# Mutations at the interface of a nanobody and a DUF4402 protein

The target is a DUF4402 domain-containing protein from Bacteroidota, possibly a single domain of a longer chain. Its binding site centres on an exposed strand near the C-terminus and the hydrophobic side chains beside it. All structures and effects described here come from computation, not experiment.

Target sequence: MKLKCLFAVIMLLLAAQTFRAQGQDMMYVEILNPFNFGKVAVTGWSGSVSIQVANGNFNRLATGDVVLKDVGYYSPATIQISLDKRAKNYKLTQIVPPNQVTLTRQSGSQTITISNITYWPVPNYHLLKHNPLTIYLGGTIQLSDYLTNPGGIYNGTMALTIVYE

Starting nanobody: QVQLQESGGGLVQAGGSLRLSCAASGTTVSDNSMGWYRQAPGKEREFVAAILPNGNTLYADSVKGRFTISRDNAKNTVYLQMNSLKPEDTAVYYCAVLTITIGARNPQFYWGQGTQVTVSS

Structure prediction before any mutation:
């Protein structure tokens, strides 16, 4: 029996954006790093890869028929929230990620779905003019085979609900 | 261009009810998390309620059980049903979009002009 090893590097690109609330100064959201699930192999029928973020630590875990490869890097998605120099300070009290996000492969029509989206650090935060907030996002992808879930770069958007005061 | 227009505020006696409306244009309420905030004179703005695209709701502890957020997708309108009103609920109430979309180019963060709610004792 030969192990069928498929190496996949999955990167999810999210664009930086600027937004403004009426009667308030600007808040910027930048993406510092995309999700990078690193190199993995599917040795049978299916499994998952998770990037977990907790207490300033990042872990990559696999389930089922997925084997993690140590060659190369992995990372959580990393976003930075900052304020315009003329903004007032905010208190961010909740961040609610979506249940899942489906992203499309840059060089094809294949999709991949991220679920169990988590983040660190958890609120409350005081977002100050000269003290940007860095948030790390974790998540899980399901993998079945190379033809269904080829490696590569997947693009899309993620909608976060932000409760701020 | 996104616009949010609140209505339905007014003067009401303690224990009474009001229903606030937020008519949206330039965005679709069912595609966003929509919410209500309030600001009383001399106080910081506080969160009241939100409704997410999947229909799930969030409430501040101070209003749970008394206020209900809802939406009518056909009218592109969000509602706040306020029951058992207290003098402490006196404030200007604002409708807001609470979604930021990472990966999109357009701003996502909007407020309405506000509607006054006054609860007399």
């Amino acid at each position: 029996m030969k192990l069928k090893c498929l190496f996949a590097v999955i990167m999810l690109l999210l664009a930086a954006q600027t937004f403004r609330a009426q009667g308030q100064d600007m808040m910027y959201v930048e993406i510092l790093n995309p999700f990078n699930f690193g190199k993995v192999a599917v040795t049978g029928w299916s499994g998952s890869v998770s990037i977990q973020v907790a207490n300033g630590n990042f872990n990559r875990l696999a389930t089922g028929d997925v084997v993690l490869k140590d060659v190369g890097y992995y990372s959580p998605a990393t976003i930075q929230i900052s304020l315009d120099k003329r903004a007032k300070n905010y208190k961010l009290t909740q961040i609610v990620p979506p249940n899942q996000v489906t992203l499309t492969r840059q060089s094809g029509s294949q999709t991949i779905t991220i679920s169990n989206i988590t983040y660190w650090p958890v609120p409350n935060y005081h977002l100050l003019k000269h003290n940007p907030l860095t948030i790390y996002l974790g998540g899980t992808i399901q993998l079945s085979d190379y033809l269904t879930n080829p490696g590569g770069i997947y693009n899309g958007t993620m909608a976060l609900t932000i409760v701020y005061e | 261009q996104v616009q949010l227009q609140e209505s339905g505020g007014g003067l009401v006696q303690a224990g009474g009810s009001l229903r606030l409306s937020c008519a949206a244009s330039g965005t679709t309420v069912s595609d966003n998390s929509m919410g209500w905030y309030r600001q009383a004179p001399g106080k910081e703005r506080e969160f009241v309620a939100a409704i997410l695209p999947n229909g799930n709701t969030l409430y501040a502890d101070s209003v749970k059980g008394r206020f209900t957020i809802s939406r009518d997708n056909a009218k592109n309108t969000v509602y706040l049903q306020m029951n058992s009103l207290k003098p402490e609920d006196t404030a200007v109430y604002y409708c807001a979009v609470l979604t930021i979309t990472i990966g999109a180019r357009n701003p996502q963060f909007y407020w309405g002009q506000g509607t006054q709610v006054t609860v007399s004792s």

Numbering runs sequentially along each chain and follows no antibody scheme. Initially, CDR3 residues L98, I100 and I102 form backbone hydrogen bonds with target I162, L160 and M158, much like adjacent strands in a sheet. Framework residues Y37, F47 and W111 meet the target's V163–E165 end. Each variant is made from, and compared with, the best design so far.

## 1. L52->Y

The mutation L52->Y enlarges a CDR2 side chain that rests against target V96. It is predicted to weaken the interaction, and the starting design is kept. The variant cannot be placed reliably on the target, so its contacts offer no explanation.

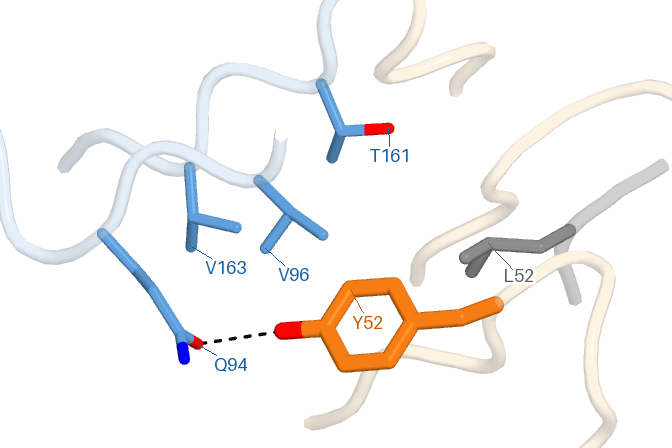
L52->Y near target Q94, V96, T161 and V163, with the old side chain gray, the new one orange and target residues blue. The close-ups each come from a single predicted structure, whose polar contacts are dashed; the text follows the consensus of the predictions, so the two can differ.

## 2. L58->I

L58, also in CDR2, only grazes target Q94, V96 and V163. Where L58->I is made, predicted affinity is roughly preserved, and the mutation is not retained. Isoleucine settles against target Q94, while binder G103 loses its backbone hydrogen bond with target A15. This peripheral position seems indifferent between the two isomers.

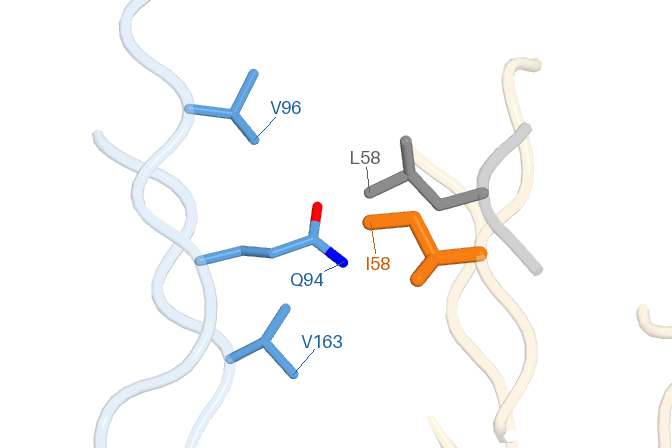
L58->I beside target Q94, V96 and V163.

## 3. L52->P, I100->F and G103->T

This variant combines L52->P, I100->F and G103->T. The original residues respectively contact target V96, lie against target V29 and I162, and hydrogen-bond to target A15. Judged against the starting design, the set confers greatly diminished predicted binding and is discarded. No dependable complex emerges. Proline restricts the backbone and the other replacements add bulk, but their effects cannot be separated.

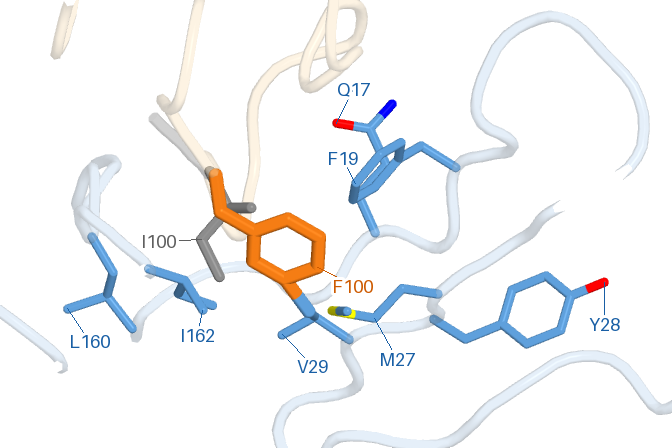
I100->F among target residues including M27, V29, L160 and I162.

## 4. P107->L

P107->L replaces a CDR3 proline that brushes target T18 and F19. The modelled interaction is essentially unchanged, so proline stays. Leucine merely skims target Q17–R20, and binder G103 loses its bond to target A15. In this pose, neither side chain appears close enough to contribute much.

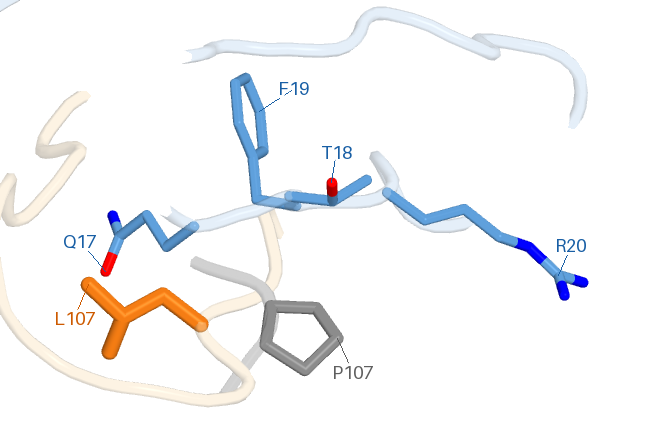
L107 of the P107->L variant near target Q17, T18, F19 and R20.

## 5. G103->M

G103 bonds through its backbone to target A15. With G103->M, predicted affinity slips, and glycine is kept. Methionine lies against target G156 and T157, and the binder shifts, bringing L52 onto target T161 but breaking the hydrogen bond from W111 to target Y164. Accommodating a long side chain here may disturb the wider interface.

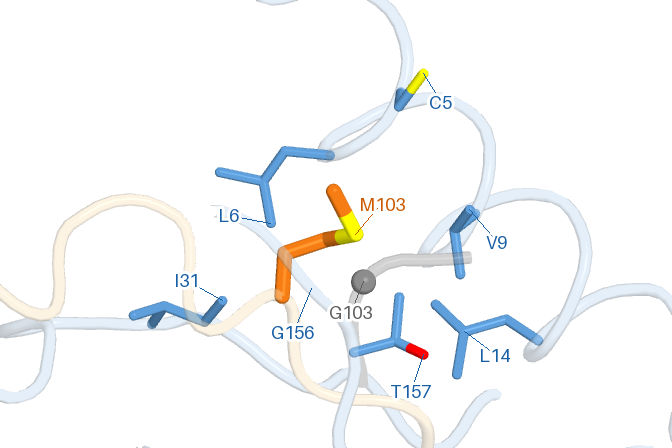
G103->M with target residues including L14, I31, G156 and T157.

## 6. A104->R

A104->R places a long, charged side chain where alanine lightly touches target A16, Q17 and T157. It confers improved predicted binding, and this variant becomes the best design so far. Arginine only grazes target V29 and forms no salt bridge, although binder L52 gains contact with target T161. These contacts do not clearly explain the gain.

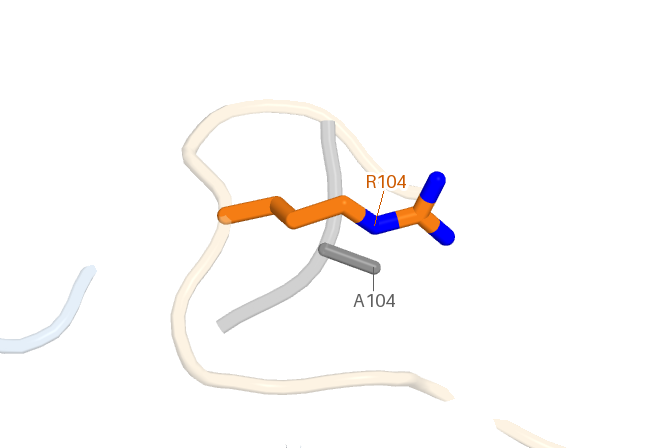
A104->R, with the old binder laid onto the new pose and no target residue close enough to draw.

## 7. L52->S, L58->D and I100->Y

Here L52->S, L58->D and I100->Y are combined. L52 now covers target V96 and T161, L58 skirts target Q94, V96 and V163, and I100 sits against target V29, L160 and I162. The set sharply weakens the predicted interaction and is dropped. The binder's placement becomes uncertain. Polar groups plausibly suit these largely hydrophobic surfaces poorly, though no single mutation can be blamed.

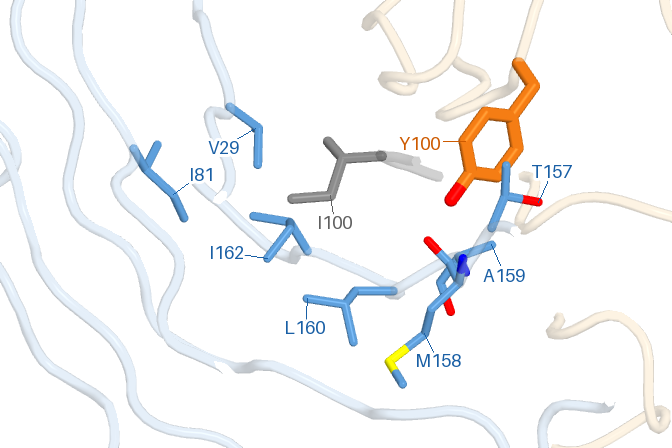
I100->Y laid onto the earlier design's pose, near target V29, I81, L160 and I162.

## 8. N54->H, I100->L and I102->R

N54->H alters a CDR2 residue at the fringe of target N99, while I100->L and I102->R alter the strand-pairing segment. I100 contacts target V29, L160 and I162, and I102 nestles among target V29, I79, M158 and L160. Predicted affinity falls steeply, and the set is not retained. No reliable complex is obtained. Burying arginine's charge in a hydrophobic patch is a likely cause, but is not tested alone.

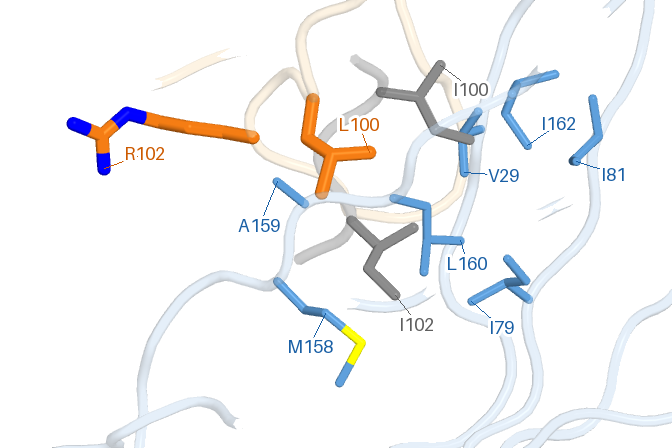
I100->L and I102->R laid onto the earlier design's pose, near target V29, I79, M158, L160 and I162.

## 9. I100->L, Q108->Y and F109->L

This variant joins I100->L with Q108->Y and F109->L. Beforehand, I100 lies against target V29, L160 and I162, Q108 grazes target Q24, D25 and M27, and F109 contacts target M27, I162 and Y164. Judged against the best design so far, the combination improves predicted binding, and all three mutations are carried forward.

L100 keeps its backbone bond to target L160 and reaches target I81, while Y108 lies against target F19, A21 and M26. L109 forms a backbone hydrogen bond with target D25 and contacts target M27, Y90 and Y164. Binder L98 also closes onto target I162. CDR3 thus appears to grip a second target strand more firmly, although the credit cannot be divided.

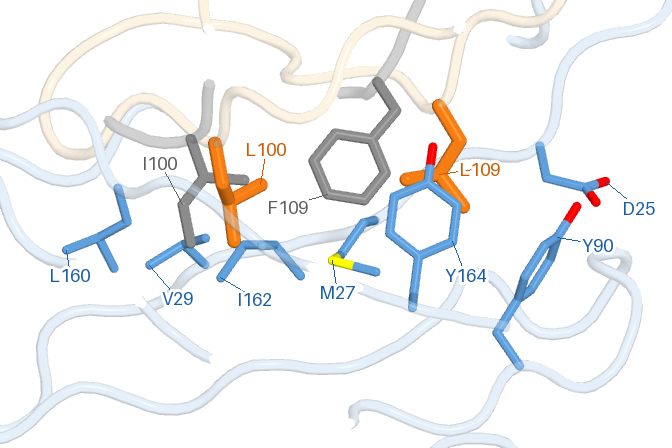
F109->L and I100->L with target D25, M27, V29, Y90, L160, I162 and Y164.

## 10. N54->L, G103->Q and L109->F

N54->L and G103->Q change residues in marginal contact, with target N99 and with target L13–A15, G156 and T157 respectively. L109->F restores phenylalanine at the position bonded to target D25. Together they greatly weaken the predicted interaction and are discarded. The complex is too uncertain to interpret. Earlier designs accommodate F109, whereas enlarging G103 is already unfavorable in variant 5, but neither mutation is isolated here.

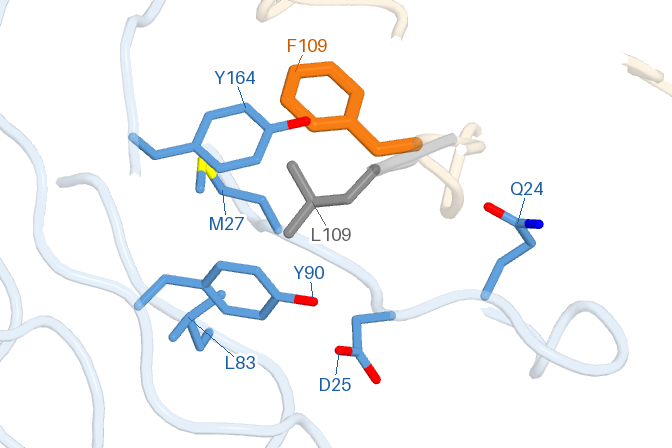
L109->F laid onto the earlier design's pose, near target D25, M27, L83, Y90 and Y164.

## 11. L109->S

L109->S puts a small polar residue in place of the leucine contacting target D25, M27, Y90 and Y164. Predicted affinity drops sharply, so leucine stays. Serine just brushes target Q24 and D25, and the backbone bond disappears. The pose shifts, separating binder Y37 from target Y164 and binder L98 from target I162. Leucine's hydrophobic bulk probably anchors this part of the loop.

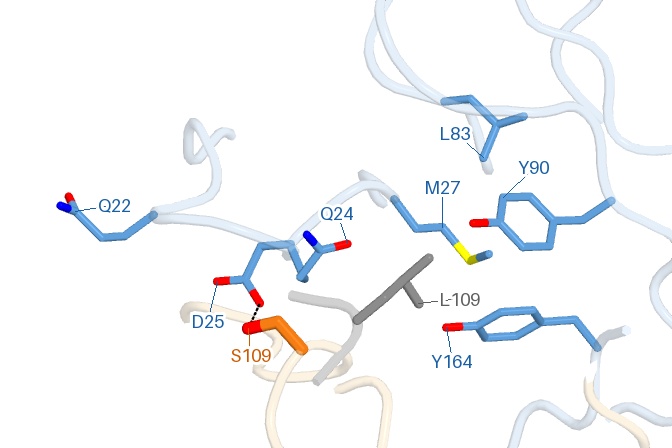
L109->S near target Q24, D25, M27, Y90 and Y164.

## 12. P107->A

P107 now lightly touches target M26 and M27. P107->A confers much poorer predicted binding and is not kept. Alanine makes no consistent target contact, the binder moves, and its R104 leaves target T157. Proline may help shape the present loop. Leucine is tolerated in variant 4, but in an earlier design where this position faces different target residues.

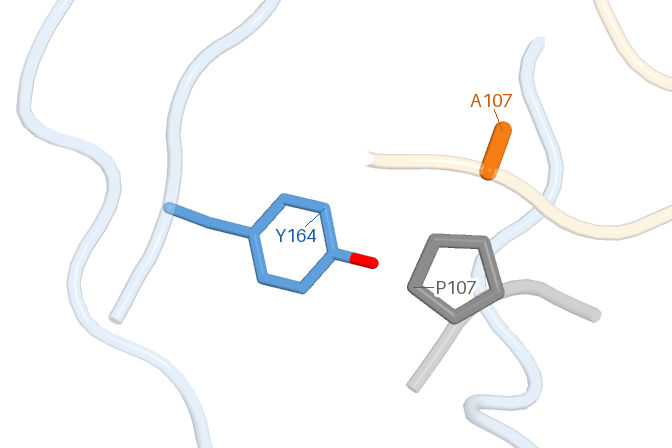
P107->A, with the old binder laid onto the new pose and target Y164 shown.

## 13. V97->T

V97->T exchanges a methyl for a hydroxyl at the base of CDR3, where the backbone hydrogen-bonds to target Y164. The mutation strengthens the predicted interaction and is carried forward. Threonine keeps that bond, and binder Y37 gains contact with target E165. Since threonine adds no target contact of its own, the benefit is probably indirect.

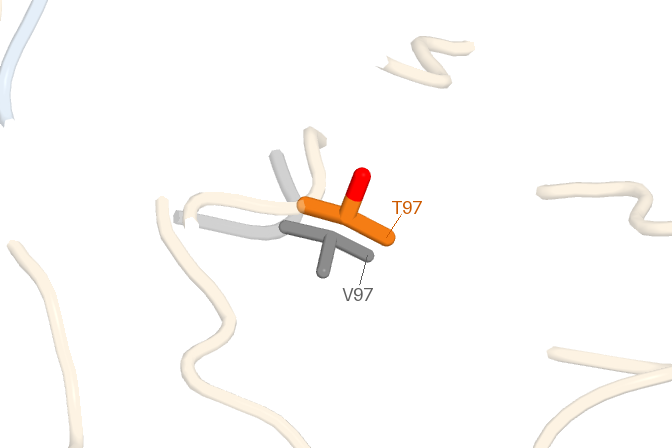
V97->T, with no target residue close enough to draw.

## 14. Y110->I

Y110 rests against target Q24. Where Y110->I is made, predicted affinity holds about level, and tyrosine is retained. Isoleucine makes the same contact, suggesting that neither the ring nor the hydroxyl is essential.

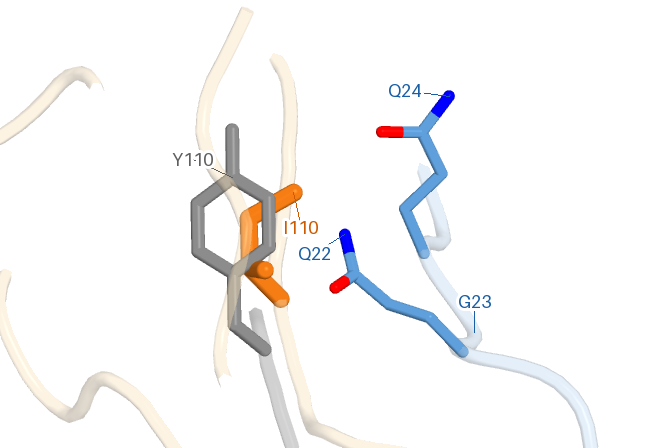
Y110->I beside target Q22, G23 and Q24.

## 15. L109->P

L109->P replaces the residue that bonds to the backbone of target D25 and lies against target M27 and Y164. Predicted binding diminishes, and leucine again stays. Proline keeps only the contact with target Y164, plausibly because it is shorter and lacks a backbone NH. Binder R105 gains target F19, but binder Y37 leaves target E165 and binder L100 leaves target M27. A salt bridge between binder E44 and target K91 is also lost.

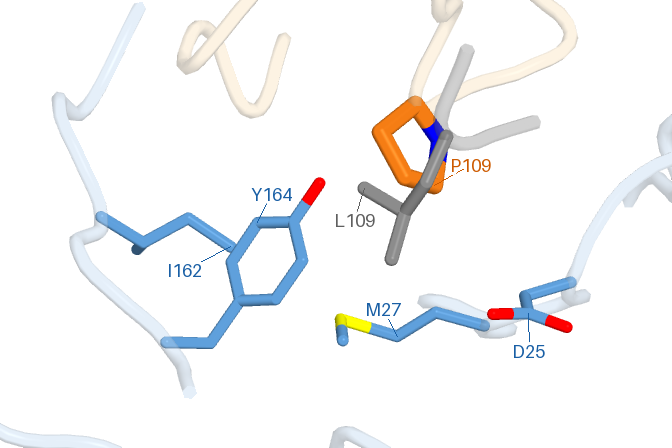
L109->P near target D25, M27, I162 and Y164.

## 16. L52->Y, R104->Q and P107->V

L52->Y is combined with R104->Q and P107->V. L52 contacts target V96 and T161, and R104 contacts target T157. By now P107 lies against target M26 and Y28, with a backbone bond to target M27. The set is predicted to weaken the interaction greatly and is discarded.

Y52 keeps leucine's contacts, so tyrosine can fit here, while Q104 only grazes target V29 and T157. V107 retains the backbone bond but trades its other contacts for target V29. Binder L98 moves from target I162 and V163 to Y164, binder T99 gains target A159, and the bridge from binder E44 to target K91 breaks. This rearrangement may explain the loss, but cannot be assigned to one mutation.

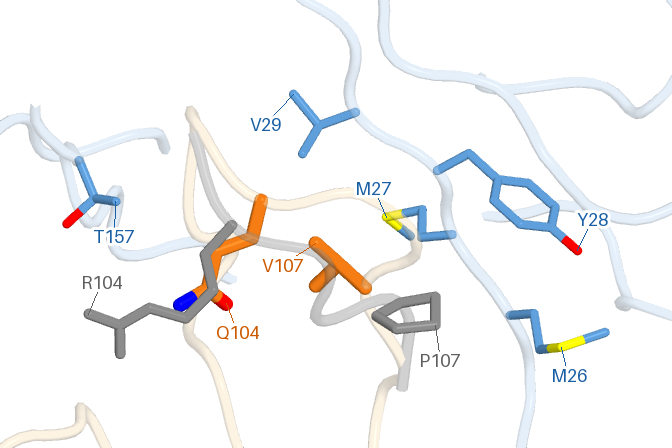
P107->V and R104->Q with target M26, M27, Y28, V29 and T157.

## What the target favors

The best design overall is variant 13, carrying V97->T, I100->L, A104->R, Q108->Y and F109->L. It is predicted to bind far better than the starting design, with a confidently modelled interface.

Final nanobody: QVQLQESGGGLVQAGGSLRLSCAASGTTVSDNSMGWYRQAPGKEREFVAAILPNGNTLYADSVKGRFTISRDNAKNTVYLQMNSLKPEDTAVYYCATLTLTIGRRNPYLYWGQGTQVTVSS

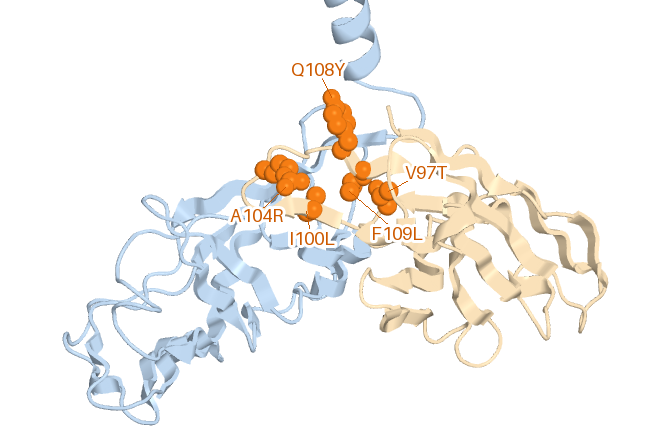
The final complex, with the target pale blue, the binder pale orange and side chains that differ from the start as orange spheres.

The predictions favor a CDR3 that pairs its backbone with two target strands: binder positions 98, 100 and 102 with target I162, L160 and M158, and binder positions 107 and 109 with target M27 and D25. Aliphatic side chains at binder positions 98, 100 and 102 suit the hydrophobic surface around target V29, I79, L160 and I162. Binder L109, against target M27 and Y164, is clearly preferred to serine or proline.

Around this core, the favored binder has proline at 107, glycine at 103, leucine at 52, threonine at 97 and arginine at 104. Tyrosine at 108 is supported only in combination, while positions 58 and 110 accept isoleucine. Binder S33, Y37, E44 and F47 contact target T161, Y164, K91 and E165 respectively, but are never varied.

The predictions disfavor shrinking binder positions 107 or 109 and enlarging 103. Aromatic residues at 100 and a charge at 102 also look unpromising, though that evidence comes only from combined mutations.